# Reading a binder interface, one substitution at a time

The target is an acetyltransferase from Paenibacillaceae, possibly shown as a single domain, and the binder is a 64-residue miniprotein.

Target sequence: MNPLIIIGAGGQGREVAQCVQDINRIQDTWKLIGYVDDNEDIHGMKLNDIPVLGSLKWLTKEAIRDVYVVCAIGSSFVRRSTLDRIERTGLAPRYATIIHPTSVIAEDADISEGAIVCAHTIVSTNVKLDKHVIINYGASIGHDSTLRTCVTILPGARISGHVLLESGCDIGSNAVVIPMNTIGENTIVGAGAVVTRSLPPFCTAVGVPAKPIKYHNIIHNSR

Starting binder, the first baseline: RELTEEEKEELFEFLAKKNREFYRKQGIPEYENMTDEELYQHNLEEVKEAMKGQKLEGYEFIKR

Here is the predicted structure of the unmutated complex.
């Protein structure tokens, strides 16, 4: 079995721990060592018999070799920031890809390292999931769609065909993205929203049809 | 601190220009018949509406 540490001991992290147990019930795959989480109040606790080992600094100080990690932080922004912190330390961990046994995944789908694909999901043909994407339970990703790095799809969301989700997007629970649309970098789509045309980056969009109702703090990006 | 009215206008213009750039890159059919100035004004109205009533503090204003 492969040693695994989960980054993040919140709700998403505990769901990933359950997903690991479900995987192991089919075939022994992961040896879940524990969580790391920067919330000092939970260090040394056990969450459903799985210990919280320490902070992110604990992970980097221990210089653990031959261990997989997976970043199970639901917020795309926080997940991206956490992964950037790891990269800045020079630690090059192996990132696990966690796929629930009940997911239905097309044979030609391309799923990158660090992705989490939860229970009762559908990933259709010619889909690409970039690094550290999270597809929450009950969601579906339509044909020919691309989800860039650190995109989060919340439970039950429906991504149609030929959709591009730029890095760091959060797609809210039960939201719908109509075919042929692009959601710009770091945009948040509210729960239950229906996206009928492309949305610009760095905003929060809600409603039917989804419209920006807020712009986030802007960081100039030359990329 | 709250942005001055001049700083708010500069922020809205910046966002409107970035949104126009984004939409042109996407090739949106509805916008293909708009001139660059028309699309800019459309985006500016969307930004102003989205930001209406918000307390604009803590924004890092980035100029070119």
């Amino acid at each position: 079995m492969n040693p695994l540490i989960i980054i993040g001991a919140g709700g998403q992290g505990r769901e990933v721990a359950q997903c690991v147990q479900d995987i192991n019930r089919i075939q022994d795959t992961w040896k879940l060592i524990g969580y790391v989480d920067d919330n000092e109040d939970i260090h040394g606790m056990k969450l459903n018999d799985i210990p919280v080992l320490g902070s992110l600094k604990w992970l980097t100080k221990e210089a653990i070799r031959d261990v997989y990690v997976v970043c199970a932080i639901g917020s795309s922004f926080v997940r991206r920031s956490t992964l950037d912190r790891i990269e800045r330390t020079g630690l090059a961990p192996r990132y696990a890809t966690i796929i629930h046994p009940t997911s239905v995944i097309a044979e030609d789908a391309d799923i990158s390292e660090g992705a989490i694909v939860c229970a009762h999901t559908i990933v259709s043909t010619n889909v690409k999931l970039d690094k550290h994407v999270i597809i929450n339970y009950g969601a579906s990703i339509g044909h020919d769609s691309t989800l860039r790095t650190c995109v989060t799809i919340l439970p039950g969301a429906r991504i149609s065909g030929h959709v591009l989700l730029e890095s760091g997007c959060d797609i809210g629970s039960n939201a719908v993205v109509i075919p042929m649309n692009t959601i710009g970098e770091n945009t948040i789509v509210g729960a239950g929203a229906v996206v009928t045309r492309s949305l610009p980056p760095f905003c929060t969009a809600v409603g039917v049809p989804a419209k920006p109702i807020k712009y986030h703090n802007i960081i100039h990006n030359s990329r | 601190r709250e942005l001055t009215e001049e700083e708010k206008e500069e922020l809205f213009e910046f966002l409107a220009k970035k949104n126009r750039e984004f939409y042109r890159k996407q090739g949106i059919p509805e916008y293909e018949n708009m001139t660059d100035e028309e699309l800019y004004q459309h985006n500016l109205e969307e930004v102003k509406e989205a930001m209406k009533g918000q307390k604009l503090e803590g924004y890092e204003f980035i100029k070119r």

Every structure here is modelled, and every verdict on binding is a prediction computed from the modelled interface, not a measurement.

## 1. Positions 15 and 22, helix 1

Problem: The first mutant carries two substitutions on the binder's helix 1: L to R at position 15 and F to P at position 22. One brings a positive charge, the other removes an aromatic ring. What happens to predicted affinity?

Solution: It falls, and the baseline stays. In the baseline, L15 lies against the target's Y215, while F22 reaches T182, G184, S198, L199, P200 and P201. The mutant has no dependable modelled placement, so its new contacts can't be read. Losing the broad ring of F22 probably hurts, but the pair doesn't separate the two effects.

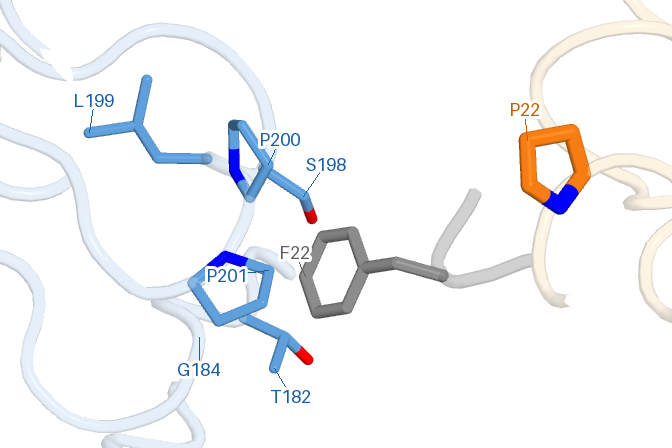
F to P at position 22, new side chain in orange laid onto the earlier design's pose with the old one in gray, beside the target's T182, G184, S198, L199, P200 and P201 in blue. Dashes in these pictures mark polar contacts in a single prediction; the text goes by what most predictions agree on, which may be fewer bonds.

## 2. Position 19, helix 1

Problem: Now N19, also on helix 1, is replaced: N to Y at position 19. A small polar side chain gives way to a large aromatic one that still carries a hydroxyl. Is that a good exchange?

Solution: Predicted affinity falls, so the baseline is kept. N19 touches the target's P200 and hydrogen-bonds to its Y215. With Y19 the model finds no trustworthy arrangement. Tyrosine's extra bulk may be more than this spot accommodates, though the contacts can't confirm it.

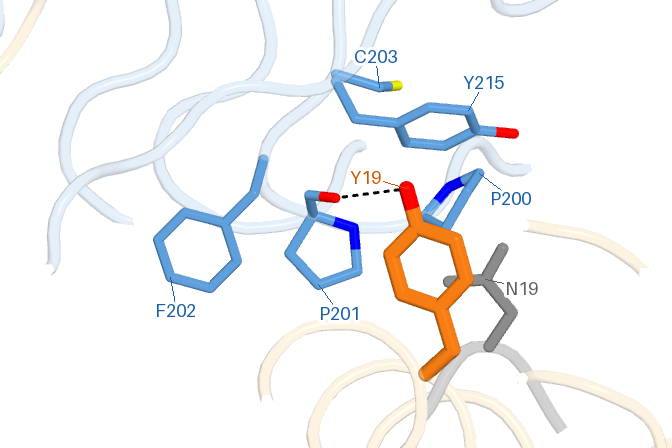
N to Y at position 19, with the target's P200, P201, F202, C203 and Y215.

## 3. Position 31, the loop after helix 1

Problem: The substitution is Y to L at position 31, in the loop that follows helix 1. It removes both a ring and a hydroxyl. How much does the interface depend on them?

Solution: Very little, it seems: predicted affinity holds about level, and the baseline is not replaced. Y31 hydrogen-bonds to the target's R197, whereas L31 makes no lasting contact. Elsewhere, the binder's Y23 gains a hydrogen bond to the backbone of the target's S198, which may offset the loss.

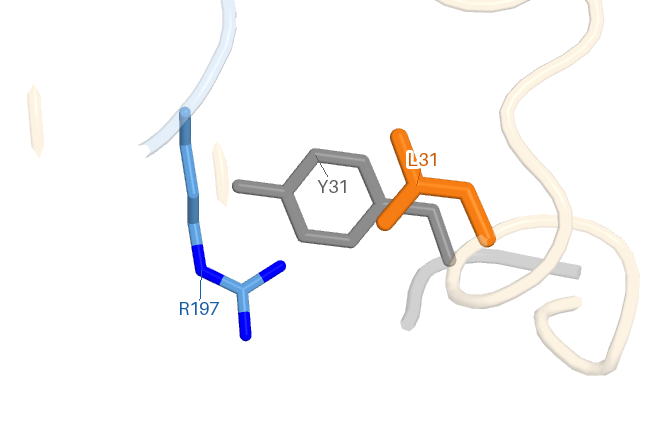
Y to L at position 31, with the target's R197.

## 4. Positions 50 and 60

Problem: This mutant pairs A to H at position 50, on helix 2, with E to P at position 60, in the loop near the binder's end. Can helix 2 take a larger, more polar side chain here while the loop gains a rigid residue?

Solution: Not according to the prediction; affinity falls and the baseline stands. A50 sits against the target's P212, I213 and Y215, while E60 only grazes I218. Neither replacement can be placed with confidence. Histidine's polarity may suit this largely nonpolar patch poorly, but the proline could also be responsible.

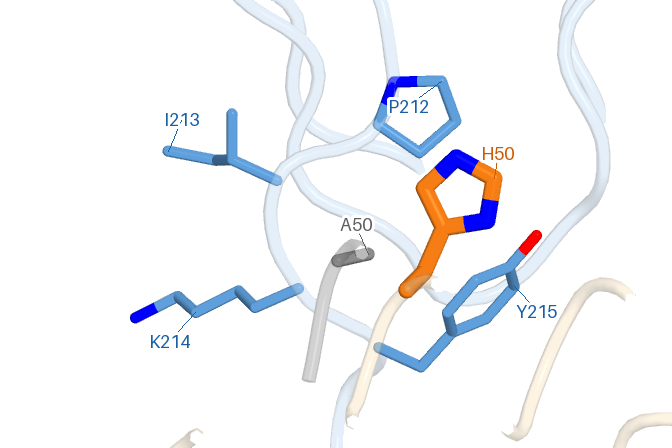
A to H at position 50, with the target's P212, I213, K214 and Y215.

## 5. Positions 30 and 60, two loops

Problem: Two acidic residues change together: E to R at position 30, in the loop after helix 1, and E to D at position 60. The first reverses a charge; the second keeps the charge on a shorter side chain. What does the target make of that?

Solution: Predicted affinity falls again, leaving the baseline in place. E30 lies at the edge of contact with the target's R197, and E60 has only a marginal touch on I218. The mutant's own contacts are unresolved. An arginine facing R197 would set two positive charges near each other, a plausible cost, but the effects remain entangled.

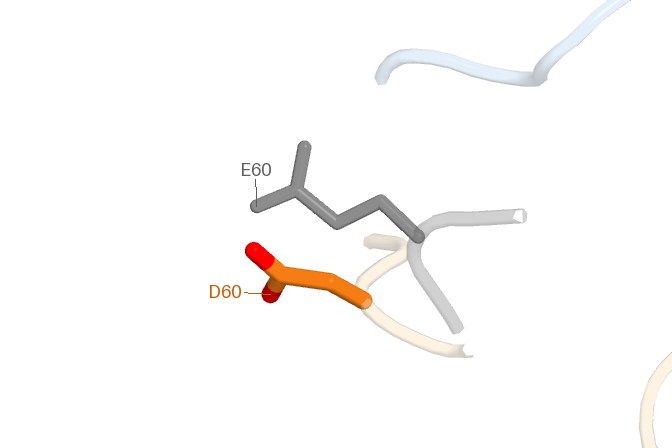
E to D at position 60, laid onto the earlier design's pose, with no target residue close enough to be drawn.

## 6. Positions 50 and 58

Problem: Position 50 returns with a different side chain, A to V, alongside G to A at position 58 in the loop after helix 2. Both substitutions add a little nonpolar bulk. Does that matter?

Solution: Predicted affinity rises by a large margin, and this mutant becomes the baseline. V50 keeps A50's contacts with the target's P212, I213 and Y215 and adds K214; position 58 still only brushes N217. The whole pose shifts. L11 now meets N217 and I219, and L15 reaches F202, while N19 loses P200, Q54 loses K214, and Y59 loses its hydrogen bond to the backbone of Y215. Fuller nonpolar contact may explain the gain, though credit stays shared between the two.

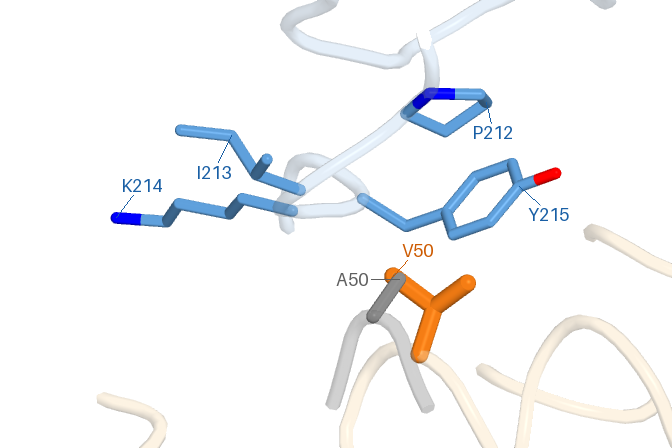
A to V at position 50, with the target's P212, I213, K214 and Y215.

## 7. Positions 22 and 59

Problem: On the new baseline, F to I at position 22 is combined with Y to E at position 59. Helix 1 keeps a nonpolar residue but loses its ring; the loop after helix 2 exchanges a ring for a negative charge. Is nonpolar character enough at position 22?

Solution: The pair sends predicted affinity down sharply, and the baseline is unchanged. F22 spans the target's T182, G184, S198, L199, P200 and P201, whereas Y59 makes only slight contact with N217 and H220. No reliable pose emerges for the mutant. Isoleucine covers less surface than phenylalanine, which may count here, but Y59 changes too.

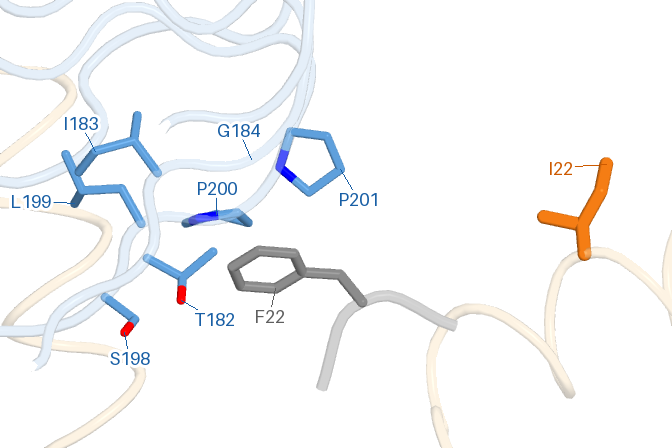
F to I at position 22, laid onto the earlier design's pose, with the target's T182, I183, G184, S198, L199, P200 and P201.

## 8. Positions 11 and 50

Problem: Serine replaces a nonpolar residue on each helix: L to S at position 11 and V to S at position 50. Both new side chains are small and polar. Can the interface absorb this?

Solution: No, the model predicts: affinity falls steeply, and the baseline remains. L11 rests on the target's N217 and I219; V50 covers P212, I213, K214 and Y215. Neither serine is placed convincingly. Losing nonpolar surface at two sites is a likely cause, with the shares unknown.

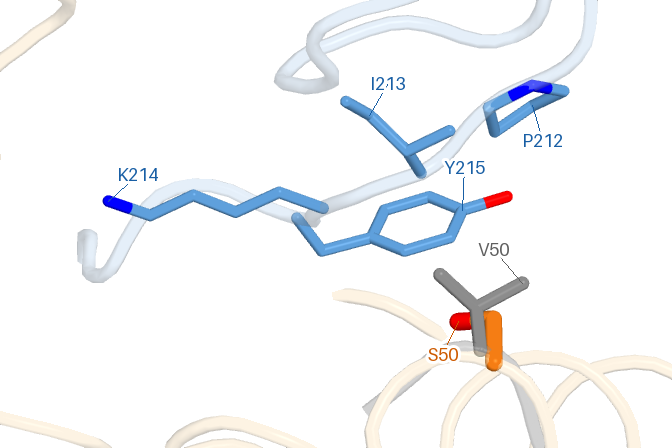
V to S at position 50, with the target's P212, I213, K214 and Y215.

## 9. Positions 18 and 64

Problem: Here K to Y at position 18, on helix 1, comes with R to G at position 64, the binder's last residue. A charged chain becomes aromatic, and the terminus loses its side chain. Would a ring do better at position 18?

Solution: Predicted affinity falls far, so the baseline survives. K18 lies along the target's F202, and R64 uses its backbone to hydrogen-bond to S81. The mutant's pose is too uncertain to show what replaces these contacts. They don't explain so large a drop, nor which substitution drives it.

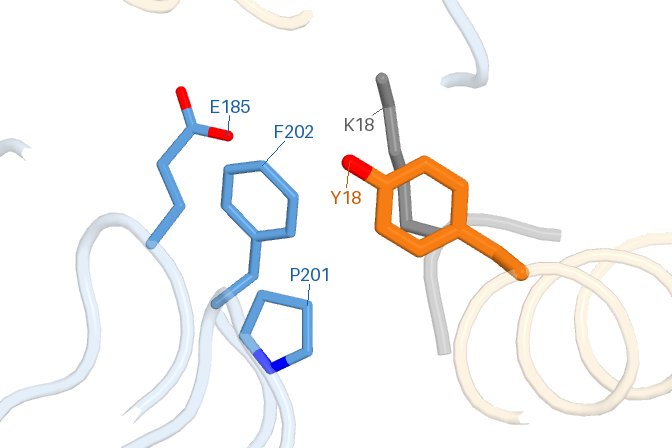
K to Y at position 18, with the target's E185, P201 and F202.

## 10. Positions 50 and 62

Problem: Position 50 is tested with an acid, V to D, while the terminal loop receives I to V at position 62, a modest trim. The target has a lysine, K214, near position 50. Could a negative charge exploit it?

Solution: The prediction says otherwise: affinity falls heavily, and the baseline holds. V50 touches P212, I213 and Y215 as well as K214, while I62 has no steady contact with the target. The mutant cannot be positioned reliably. A charge among mostly nonpolar neighbours is probably costly, although I62 also changes.

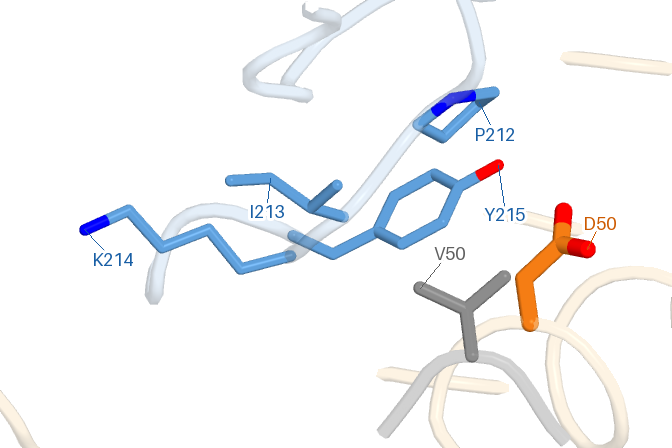
V to D at position 50, with the target's P212, I213, K214 and Y215.

## 11. Position 14, helix 1

Problem: A single substitution, F to L at position 14, trades an aromatic side chain for a smaller, flexible nonpolar one. Does helix 1 need the ring there?

Solution: Apparently not. Predicted affinity rises, and the mutant becomes the baseline. Both F14 and L14 lie against the target's I218, so the direct contact is preserved. Nearby, K18 now reaches I218 and Y23 meets P200. The smaller side chain may let its neighbours approach more closely.

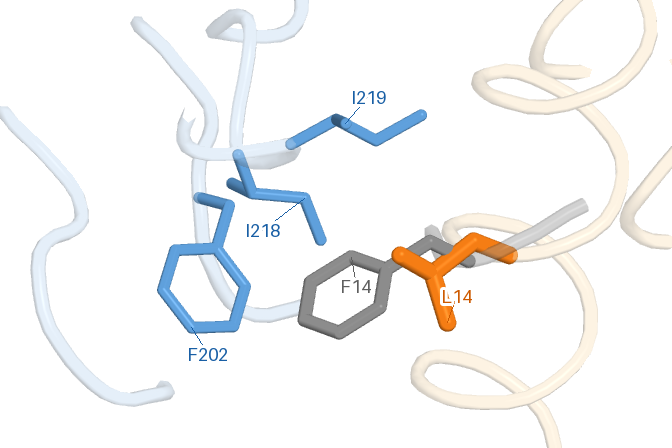
F to L at position 14, with the target's F202, I218 and I219.

## 12. Positions 19 and 26, helix 1

Problem: Two polar residues on helix 1 become nonpolar: N to I at position 19 and Q to I at position 26. Each gives up hydrogen-bonding ability. Is the exchange worthwhile?

Solution: Predicted affinity rises once more, and this mutant is the new baseline. N19's hydrogen bond to the target's Y215 gives way to packing against P200, P201 and Y215. I26 keeps Q26's contact with T182 but not its hydrogen bond. F22 gains I183 and loses S198; K25 forms a salt bridge with E166, and Y59 meets H220. Y23's contact with P200 and E46's hydrogen bond to Y215 disappear. Added nonpolar contact at position 19 plausibly helps, but the two isoleucines are not tested apart.

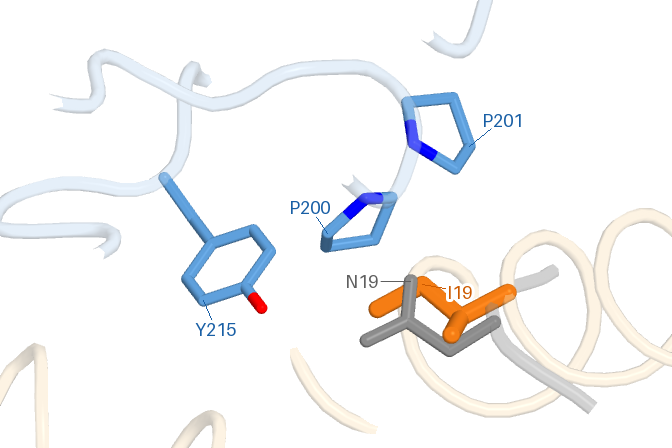
N to I at position 19, with the target's P200, P201 and Y215.

## 13. Position 60, the terminal loop

Problem: E to S at position 60 removes a negative charge and shortens the side chain. How much is that charge worth?

Solution: Little, by this prediction: affinity stays about the same, and the baseline is retained. E60 forms a salt bridge with the target's K214, hydrogen-bonds to the backbone of N217 and packs against that residue. S60 merely skims N217. Losing these contacts without a clear penalty suggests that they contribute modestly.

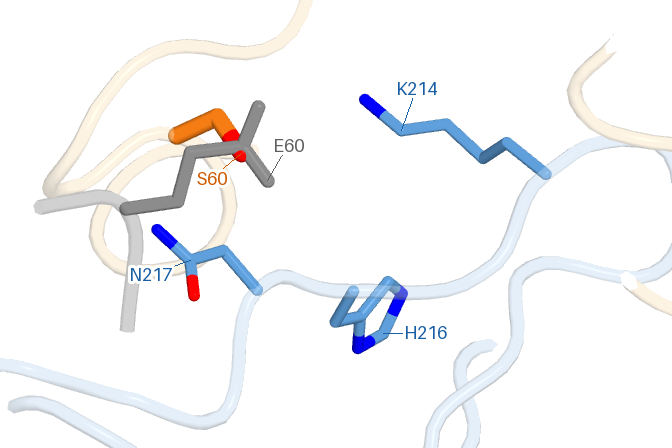
E to S at position 60, with the target's K214, H216 and N217.

## 14. Positions 11 and 15, helix 1

Problem: Two leucines change at once: L to P at position 11 and L to D at position 15. Proline is a poor fit within a helix, and aspartate brings charge. Can helix 1 still hold its place?

Solution: Predicted affinity drops a long way, and the baseline stays. L11 contacts the target's N217 and I219; L15 contacts F202, Y215 and I218. The model offers no firm placement for the mutant. Helix disruption and a charge in a nonpolar patch are both credible causes, and the pair cannot rank them.

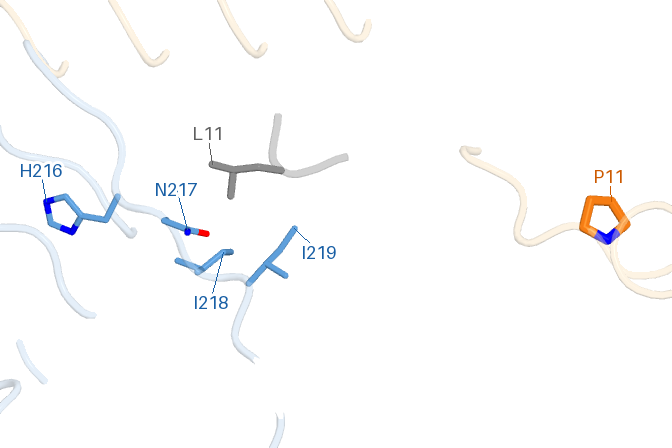
L to P at position 11, laid onto the earlier design's pose, with the target's H216, N217, I218 and I219.

## 15. Positions 15 and 61

Problem: Position 15 keeps its nonpolar character but shrinks, L to A, while F to N at position 61 puts a polar residue in the terminal loop. Is a small nonpolar side chain sufficient on helix 1?

Solution: Predicted affinity falls severely, and the baseline is not displaced. L15 reaches the target's F202, Y215 and I218; F61 barely meets F77. The mutant's contacts cannot be resolved. Alanine is probably too short to cover what leucine covers, but the loss of F61 may contribute.

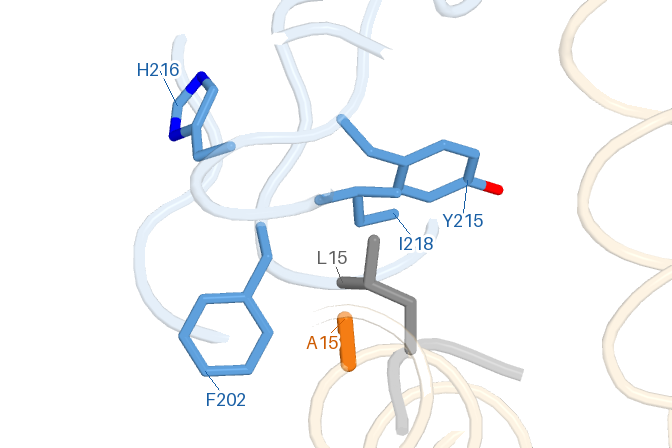
L to A at position 15, with the target's F202, Y215, H216 and I218.

## What this target wants from a binder

The overall best is the mutant from trial 12, whose predicted affinity is far above that of the starting design.

Final binder: RELTEEEKEELFELLAKKIREFYRKIGIPEYENMTDEELYQHNLEEVKEVMKGQKLEAYEFIKR

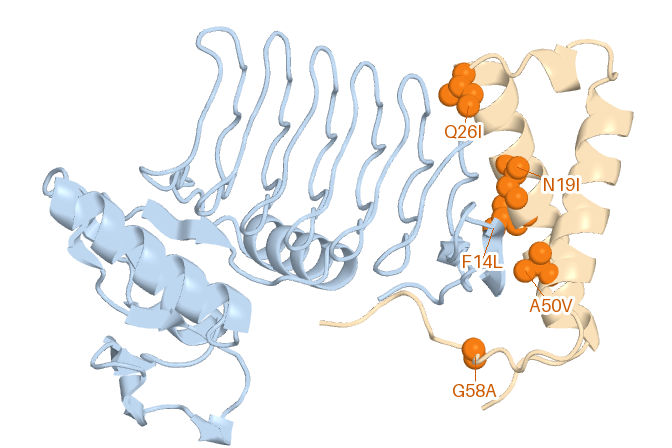
The whole final complex, target in pale blue and binder in pale orange, with side chains that differ from the start shown as orange spheres.

The predictions favor a nonpolar face on helix 1. Leucines at positions 11, 14 and 15 cover the target's N217, I218, I219, F202 and Y215, and position 14 alone shows that leucine can beat phenylalanine. At position 19, isoleucine appears in a winning pair while tyrosine loses on an earlier baseline, so moderate size seems to matter as well as nonpolarity. F22 is best left aromatic: both mutants that alter it do worse, though each carries a second substitution.

On helix 2, position 50 favors valine against I213, K214 and Y215. Histidine, serine and aspartate all appear in losing mutants, always with a partner, so the case against polarity there is consistent but not isolated.

Charge seems useful mainly at the rim, where K25 pairs with the target's E166 and E30 with R197. Reversing E30 is a risk, not a proven fault. Positions 31 and 60 tolerate the single substitutions tried, so their polar contacts look less critical. What the predictions advise against is placing charge, polarity or proline within the nonpolar faces of the helices.